# Tuning a minibinder against a copper-binding protein

The target is a copper-binding protein of the plastocyanin/azurin family from Pseudomonadota. The site consists mostly of loops, where aromatic side chains lie among charged and polar ones.

Target sequence: MRTSRYWILLSLLIAGSSLADTVTVEIKGYQFIPEEVTVKPGDTVQWVNREKRQYHSVWFEELGEPESDYFFPGESTSRQFTQVGSFPYRCGPHPEMTGVVNVEE

Starting binder, helical and 90 residues long: QKFFTREETEGMTDPEFLTSLYVALRDNGVSESDLKALRQYFKLITRKMSAEALYAFDKAKVQAAEAESIQELLRVAKEFRAEALRIINQ

The predicted pose of the binder on its target:
Amino acid sequence: MRTSRYWILLSLLIAGSSLADTVTVEIKGYQFIPEEVTVKPGDTVQWVNREKRQYHSVWFEELGEPESDYFFPGESTSRQFTQVGSFPYRCGPHPEMTGVVNVEE
Amino acid sequence: QKFFTREETEGMTDPEFLTSLYVALRDNGVSESDLKALRQYFKLITRKMSAEALYAFDKAKVQAAEAESIQELLRVAKEFRAEALRIINQ
Repeated sequence: MRTSRYWILLSLLIAGSSLADTVTVEIKGYQFIPEEVTVKPGDTVQWVNREKRQYHSVWFEELGEPESDYFFPGESTSRQFTQVGSFPYRCGPHPEMTGVVNVEE
Repeated sequence: QKFFTREETEGMTDPEFLTSLYVALRDNGVSESDLKALRQYFKLITRKMSAEALYAFDKAKVQAAEAESIQELLRVAKEFRAEALRIINQ
């Protein structure tokens, strides 16, 4: 019966629900949907291309980062966010396609 | 096995054609190395607006509509890539 404390502590650690999440942004009609997303430090944003016949990219241009590779219908790209802040981005080939990731504790 | 009709390829914009060609190749088991090579030059050729580039796109669209196997379609894509590289390096 003294081994039950170990299992209770392990259960509490497993029951800790503040695990990192993946938040999905869909791309369709030359739009990031939703255009604005709020996540917590450690979360991942996944962009999924839902176009019929168009490739896209994700480019955090204002941060001085390189443009992602193009991704095609049915493909995705992801980025983990670890720092609090506002992270505006755009599509490379379509500069009017913009979005923002807000990272908040 | 036909991948495109001529009516379909004629009705596509150049970016739509490149996308549709890539998806057809990927979904029919073409290697990642070939797909990567295609992605890289698509970025370059779509910035080049010349009569030579327009001709290269029209030729590729006709050839894609004629392809009856994935091997023939891949050959169309590789020939287009070779032509695109010549145009870019002028």

All structures and outcomes here are computed predictions, with nothing measured at the bench. Each variant makes swaps in the template, the best binder so far, and is carried forward only if it improves on it.

## 1. Position 15

Glutamate goes in place of Pro15, a helix 2 residue resting on target Tyr55. This variant is predicted to far outperform the starting binder and becomes the template. Glu15 keeps that contact and hydrogen-bonds to target Gln54 and His94. These bonds, impossible for proline's side chain, probably explain the gain.

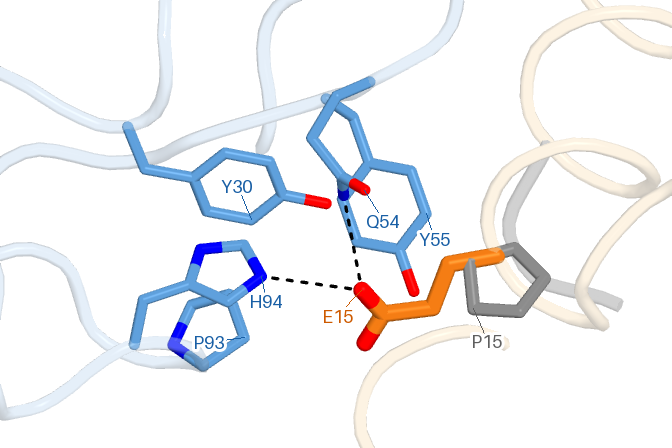
Glutamate in place of Pro15 near target Gln54, Tyr55 and His94, with the old side chain gray, the new orange and target residues blue. Here and below, any dashes link polar atoms that lie close in one sampled model; a bond that most other predictions lack is treated as absent in the text.

## 2. Positions 20 and 22

Consider alanine in place of Ser20, which grazes target Arg53, and phenylalanine in place of Tyr22, which lies against target Phe72. The predicted call is reduced binding. Both contacts persist, but binder Arg39 trades its salt bridge with target Asp69 for one with Glu75. Each swap removes a hydroxyl, and neither can be blamed separately.

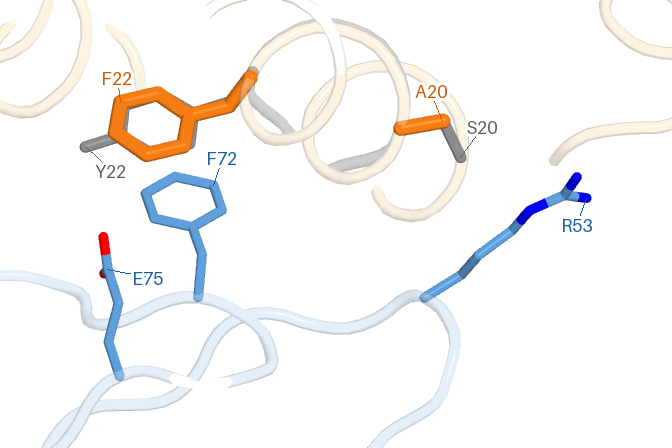
Alanine and phenylalanine in place of Ser20 and Tyr22, near target Arg53, Phe72 and Glu75.

## 3. Position 26

Binder Arg26, in helix 2, forms a salt bridge with target Glu75 and a hydrogen bond to the backbone of target Pro73. If asparagine takes its place, the binder is expected to bind far worse. Asn26 makes no lasting contact, presumably being too short and lacking the complementary charge.

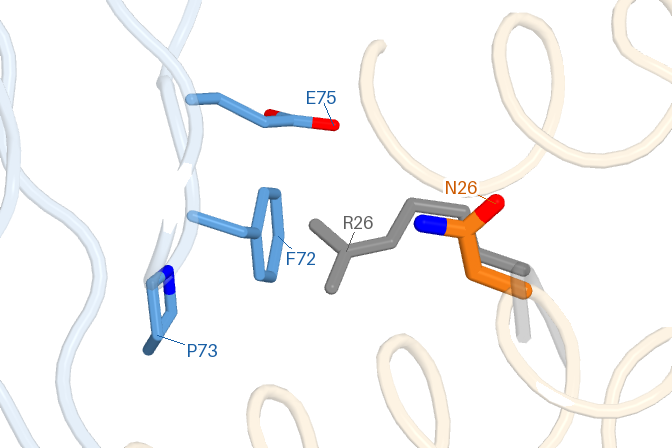
Asparagine in place of Arg26, near target Phe72, Pro73 and Glu75.

## 4. Position 46

Binder Thr46, in helix 3, only brushes target Tyr55. With aspartate in its place, the modelled association seems to deteriorate. Asp46 hydrogen-bonds to target Tyr55 and Tyr70, while binder Phe42 loses its packing against that Tyr55. The new bonds may not repay this loss and the cost of drawing a charge out of water.

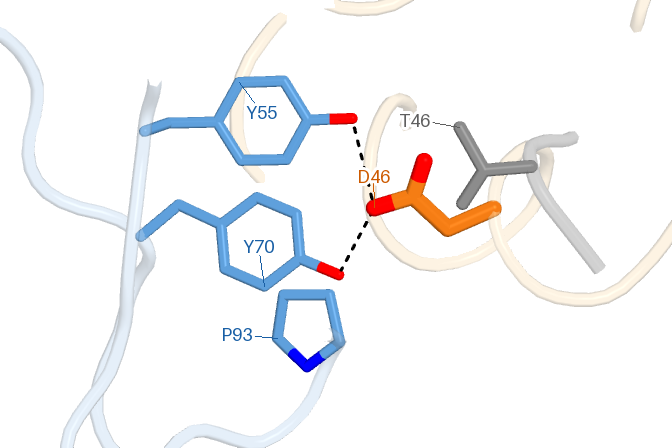
Aspartate in place of Thr46, near target Tyr55 and Tyr70.

## 5. Position 18

This variant carries phenylalanine in place of Leu18, a helix 2 residue just reaching target Tyr55. It underperforms the template in predicted binding. Phe18 settles against target Phe72 while binder Phe42 loses that contact, suggesting that the two rings compete for one surface.

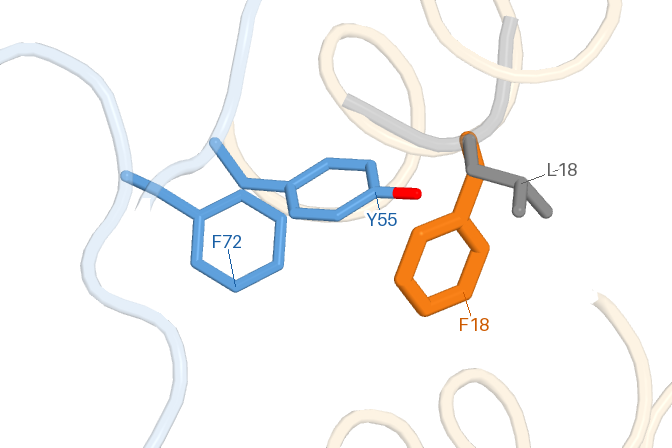
Phenylalanine in place of Leu18, near target Tyr55 and Phe72.

## 6. Positions 20, 22, 26 and 42

Here alanine goes in place of Ser20, aspartate of Tyr22, glycine of Arg26 and isoleucine of Phe42. On the target, the serine skims Arg53, the tyrosine meets Phe72, the arginine holds Pro73 and Glu75, and the phenylalanine covers Tyr55, Tyr70 and Phe72. The prediction is sharply reduced binding. No reliable bound arrangement emerges, so contacts cannot apportion the damage.

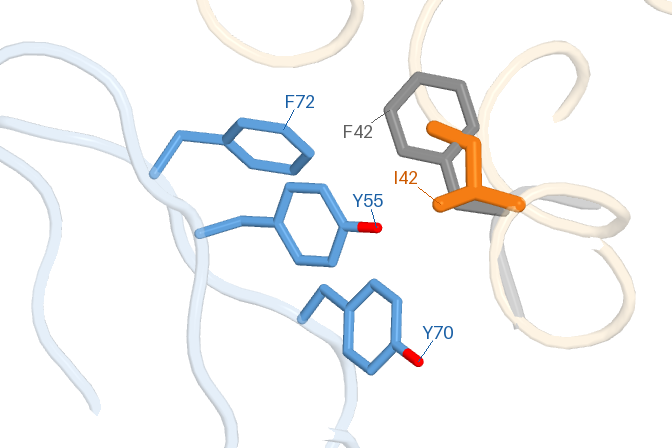
Isoleucine in place of Phe42, overlaid on the template's pose, near target Tyr55, Tyr70 and Phe72.

## 7. Position 53

Binder Ala53, in helix 4, has no regular target partner. If isoleucine takes its place, the binder is expected to bind about equally well. Ile53 also stays clear of the target, which probably explains the tolerance. The template is unchanged.

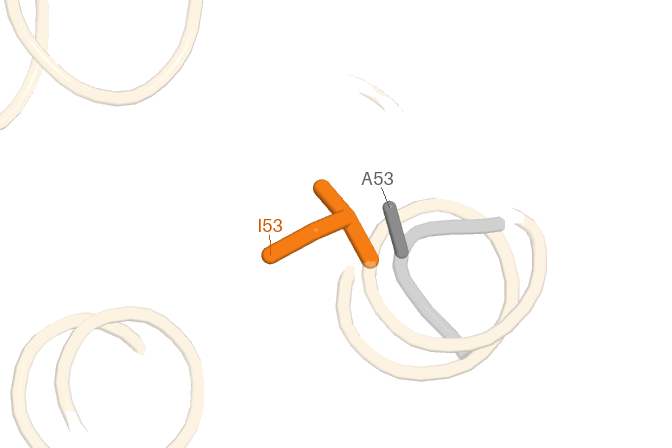
Isoleucine in place of Ala53, with no target residue near enough to draw.

## 8. Positions 14 and 53

Now tyrosine goes in place of Asp14, in helix 2, and isoleucine in place of Ala53; neither original residue engages the target. With both, the modelled association seems to improve, giving a new template.

Since isoleucine alone changes little, Tyr14 is the likely contributor. It merely grazes target Tyr55 and may act through its neighbors: binder Glu15 gains a hydrogen bond to that tyrosine, and binder Glu16 a salt bridge to target Arg53.

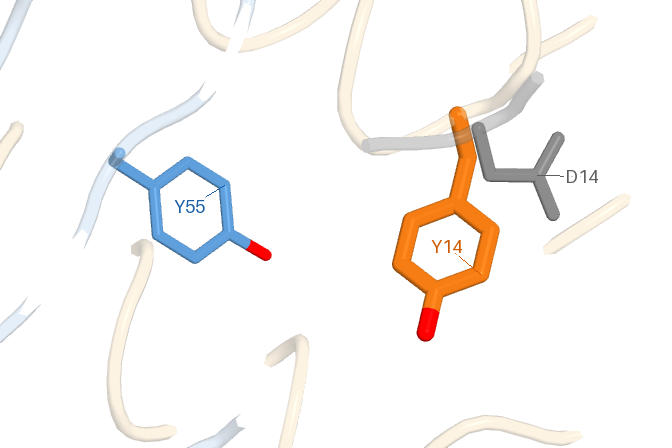
Tyrosine in place of Asp14, near target Tyr55.

## 9. Positions 15 and 26

This variant carries tyrosine in place of Glu15, which bonds to target Gln54, Tyr55 and His94, and tryptophan in place of Arg26, which holds target Pro73 and Glu75. It is predicted to fall far short of the template. Its placement is uncertain, but losing two charged anchors to bulky rings is a plausible cause.

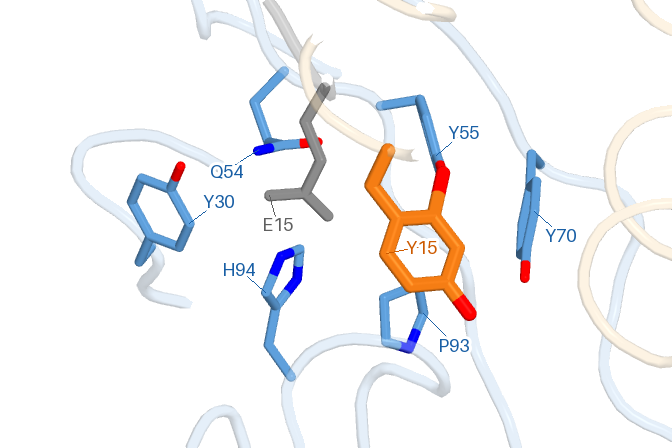
Tyrosine in place of Glu15, near target Gln54, Tyr55 and His94.

## 10. Positions 15, 43, 46 and 47

Take valine in place of Glu15, glycine of Lys43, lysine of Thr46 and tyrosine of Arg47. Besides Glu15's hydrogen bonds, the template has salt bridges from Lys43 and Arg47 to target Glu67, and a hydrogen bond from Thr46 to target Tyr70. The computed verdict is greatly reduced binding. The replacements make glancing contacts at most, so the combined loss of polar interactions is probably responsible.

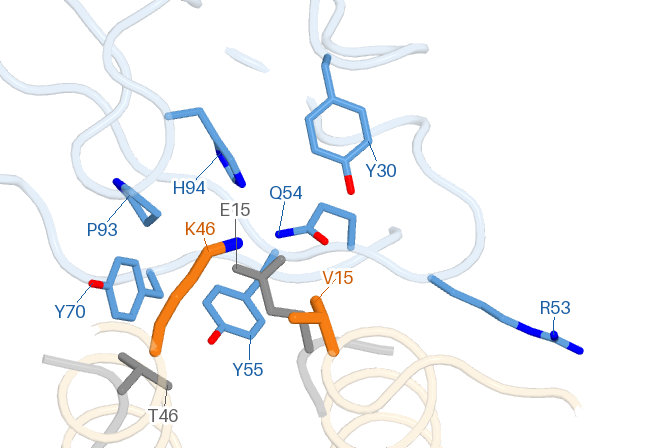
Valine and lysine in place of Glu15 and Thr46, near target Gln54, Tyr55, Tyr70 and Pro93.

## 11. Positions 26 and 39

Binder Arg26 holds target Pro73 and Glu75, while helix 3's Arg39 leans on target Phe72. If tyrosine and phenylalanine take their respective places, the binder is expected to bind about as well. The pose shifts: Tyr26 meets target Lys52 and Arg53, and Phe39 meets target Tyr55 and Phe72. New aromatic packing may offset the lost salt bridge. The template stays.

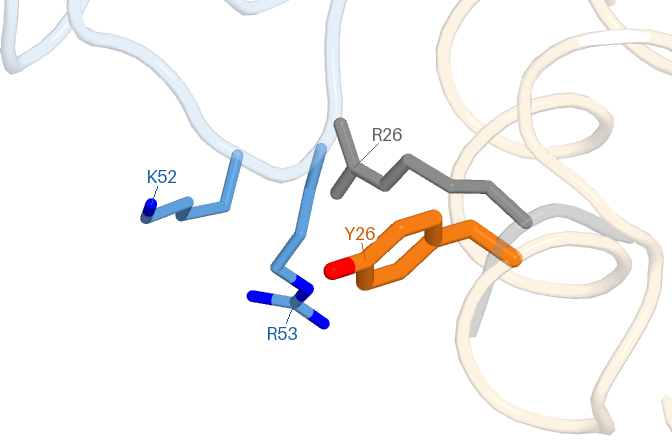
Tyrosine in place of Arg26 near target Lys52 and Arg53, with the old binder overlaid on the new pose.

## 12. Positions 16 and 26

Binder Glu16 and Arg26 pair with target Arg53 and Glu75, respectively. With tyrosine in place of Glu16 and asparagine in place of Arg26, the modelled association seems to deteriorate steeply. Tyr16 still rests on target Arg53, but both salt bridges vanish. Variant 3 suggests that the asparagine could explain much of the decline.

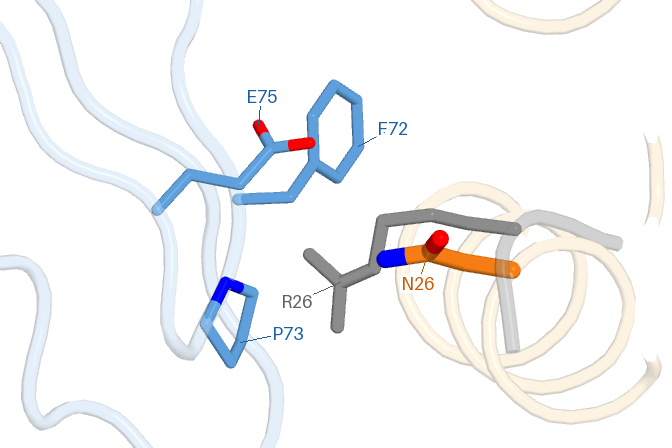
Asparagine in place of Arg26, beside target Pro73 and Glu75.

## 13. Positions 18 and 26

This variant carries arginine in place of Leu18, now seated on target Tyr55, and alanine in place of Arg26, the partner of target Glu75. It greatly underperforms the template in predicted binding. No dependable pose is found; losing Arg26 plausibly matters, although Arg18 may contribute.

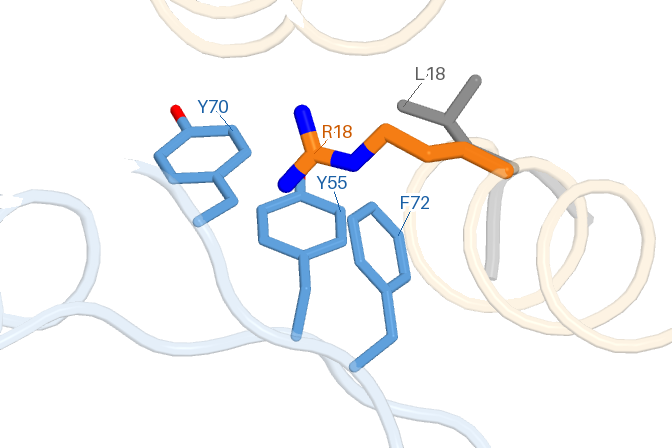
Arginine in place of Leu18, overlaid on the template's pose, near target Tyr55, Tyr70 and Phe72.

## 14. Positions 12, 16, 26 and 43

Consider aspartate in place of Met12, tyrosine of Glu16, isoleucine of Arg26 and tyrosine of Lys43. The methionine, in a loop, brushes target Arg53; the others form salt bridges with target Arg53, Glu75 and Glu67, respectively. The predicted call is much weaker binding. The new contacts cannot be trusted, but removing so much complementary charge is a likely cause.

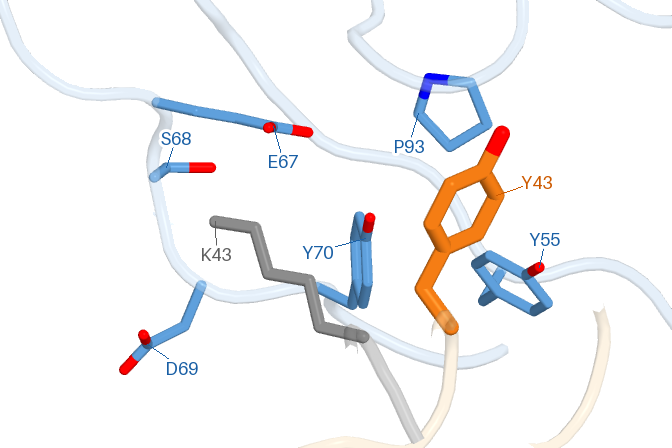
Tyrosine in place of Lys43, near target Glu67, Ser68 and Tyr70.

## 15. Position 46

In the current template, Thr46 hydrogen-bonds to target Tyr70. If aspartate takes its place, the binder is expected to bind about equally well, so the template stands. Asp46 again bonds to target Tyr55 and Tyr70. Unlike in variant 4, binder Phe42 has no packing on target Tyr55 to lose, which may explain the milder result.

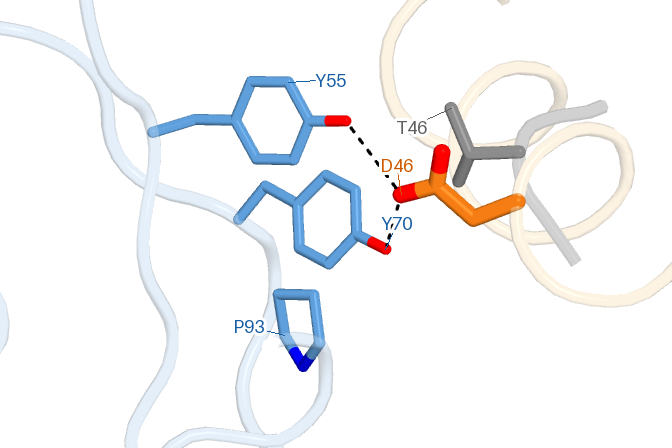
Aspartate in place of Thr46, beside target Tyr55, Tyr70 and Pro93.

## 16. Positions 41, 42, 46 and 55

Leucine goes in place of Tyr41, tyrosine of Phe42, aspartate of Thr46 and arginine of the binder's own Tyr55. Phe42 only skims target Tyr70 and Phe72, Thr46 bonds to target Tyr70, and the other two lack stable contacts. With these swaps, the modelled association seems to improve, and the variant becomes the template.

Tyr42 sits against target Tyr70 and Phe72, Asp46 bonds to target Tyr55 and Tyr70, and binder Arg39 regains its salt bridge with target Asp69. Leu41 and Arg55 remain off the interface. Aspartate alone makes little difference, so closer aromatic packing may help, but no variant isolates it.

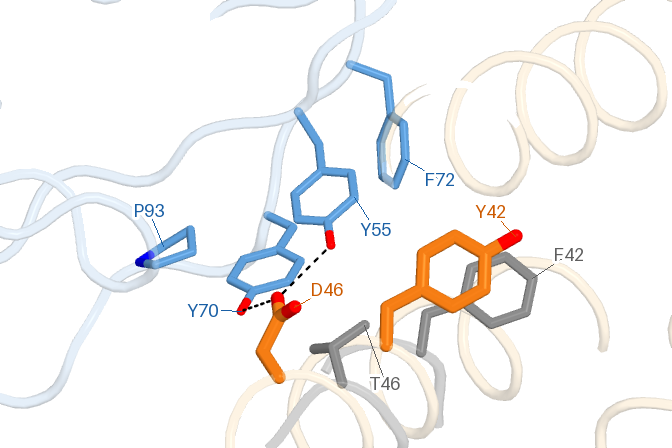
Tyrosine and aspartate in place of Phe42 and Thr46, near target Tyr55, Tyr70 and Phe72.

## What this target wants

Variant 16 is the best overall, predicted to bind far better than the start. It accumulates Tyr14, Glu15, Leu41, Tyr42, Asp46, Ile53 and Arg55.

Final sequence: QKFFTREETEGMTYEEFLTSLYVALRDNGVSESDLKALRQLYKLIDRKMSAEILRAFDKAKVQAAEAESIQELLRVAKEFRAEALRIINQ

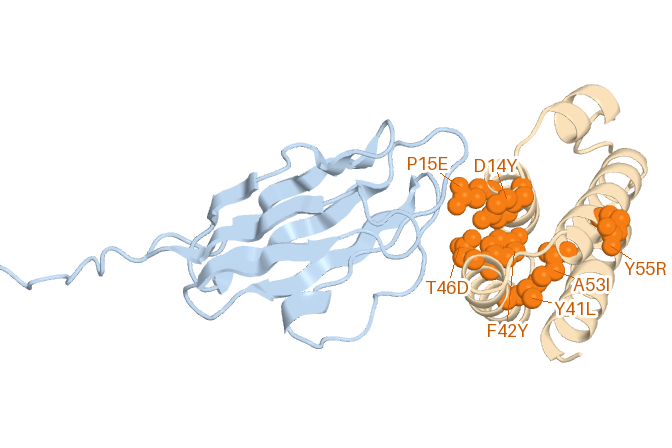
The final complex, with the target pale blue, the binder pale orange and side chains that differ from the start as orange spheres.

On helix 2, the predictions favor glutamate at 15 to hydrogen-bond with target Gln54 and His94, and arginine at 26 to reach target Pro73 and Glu75. Between them, binder Glu16 pairs with target Arg53, while binder Leu18, Thr19 and Tyr22 supply packing. Tyrosine at 14 appears to help indirectly.

On helix 3, they favor positive side chains at 39 and 43, facing target Asp69 and Glu67, and an aromatic ring at 42 against target Tyr70 and Phe72. Aspartate at 46 suits only some backgrounds.

They discourage phenylalanine at 18, removing several polar anchors together, and giving up Arg26, whose loss is tolerated only with paired aromatic swaps and a shifted pose.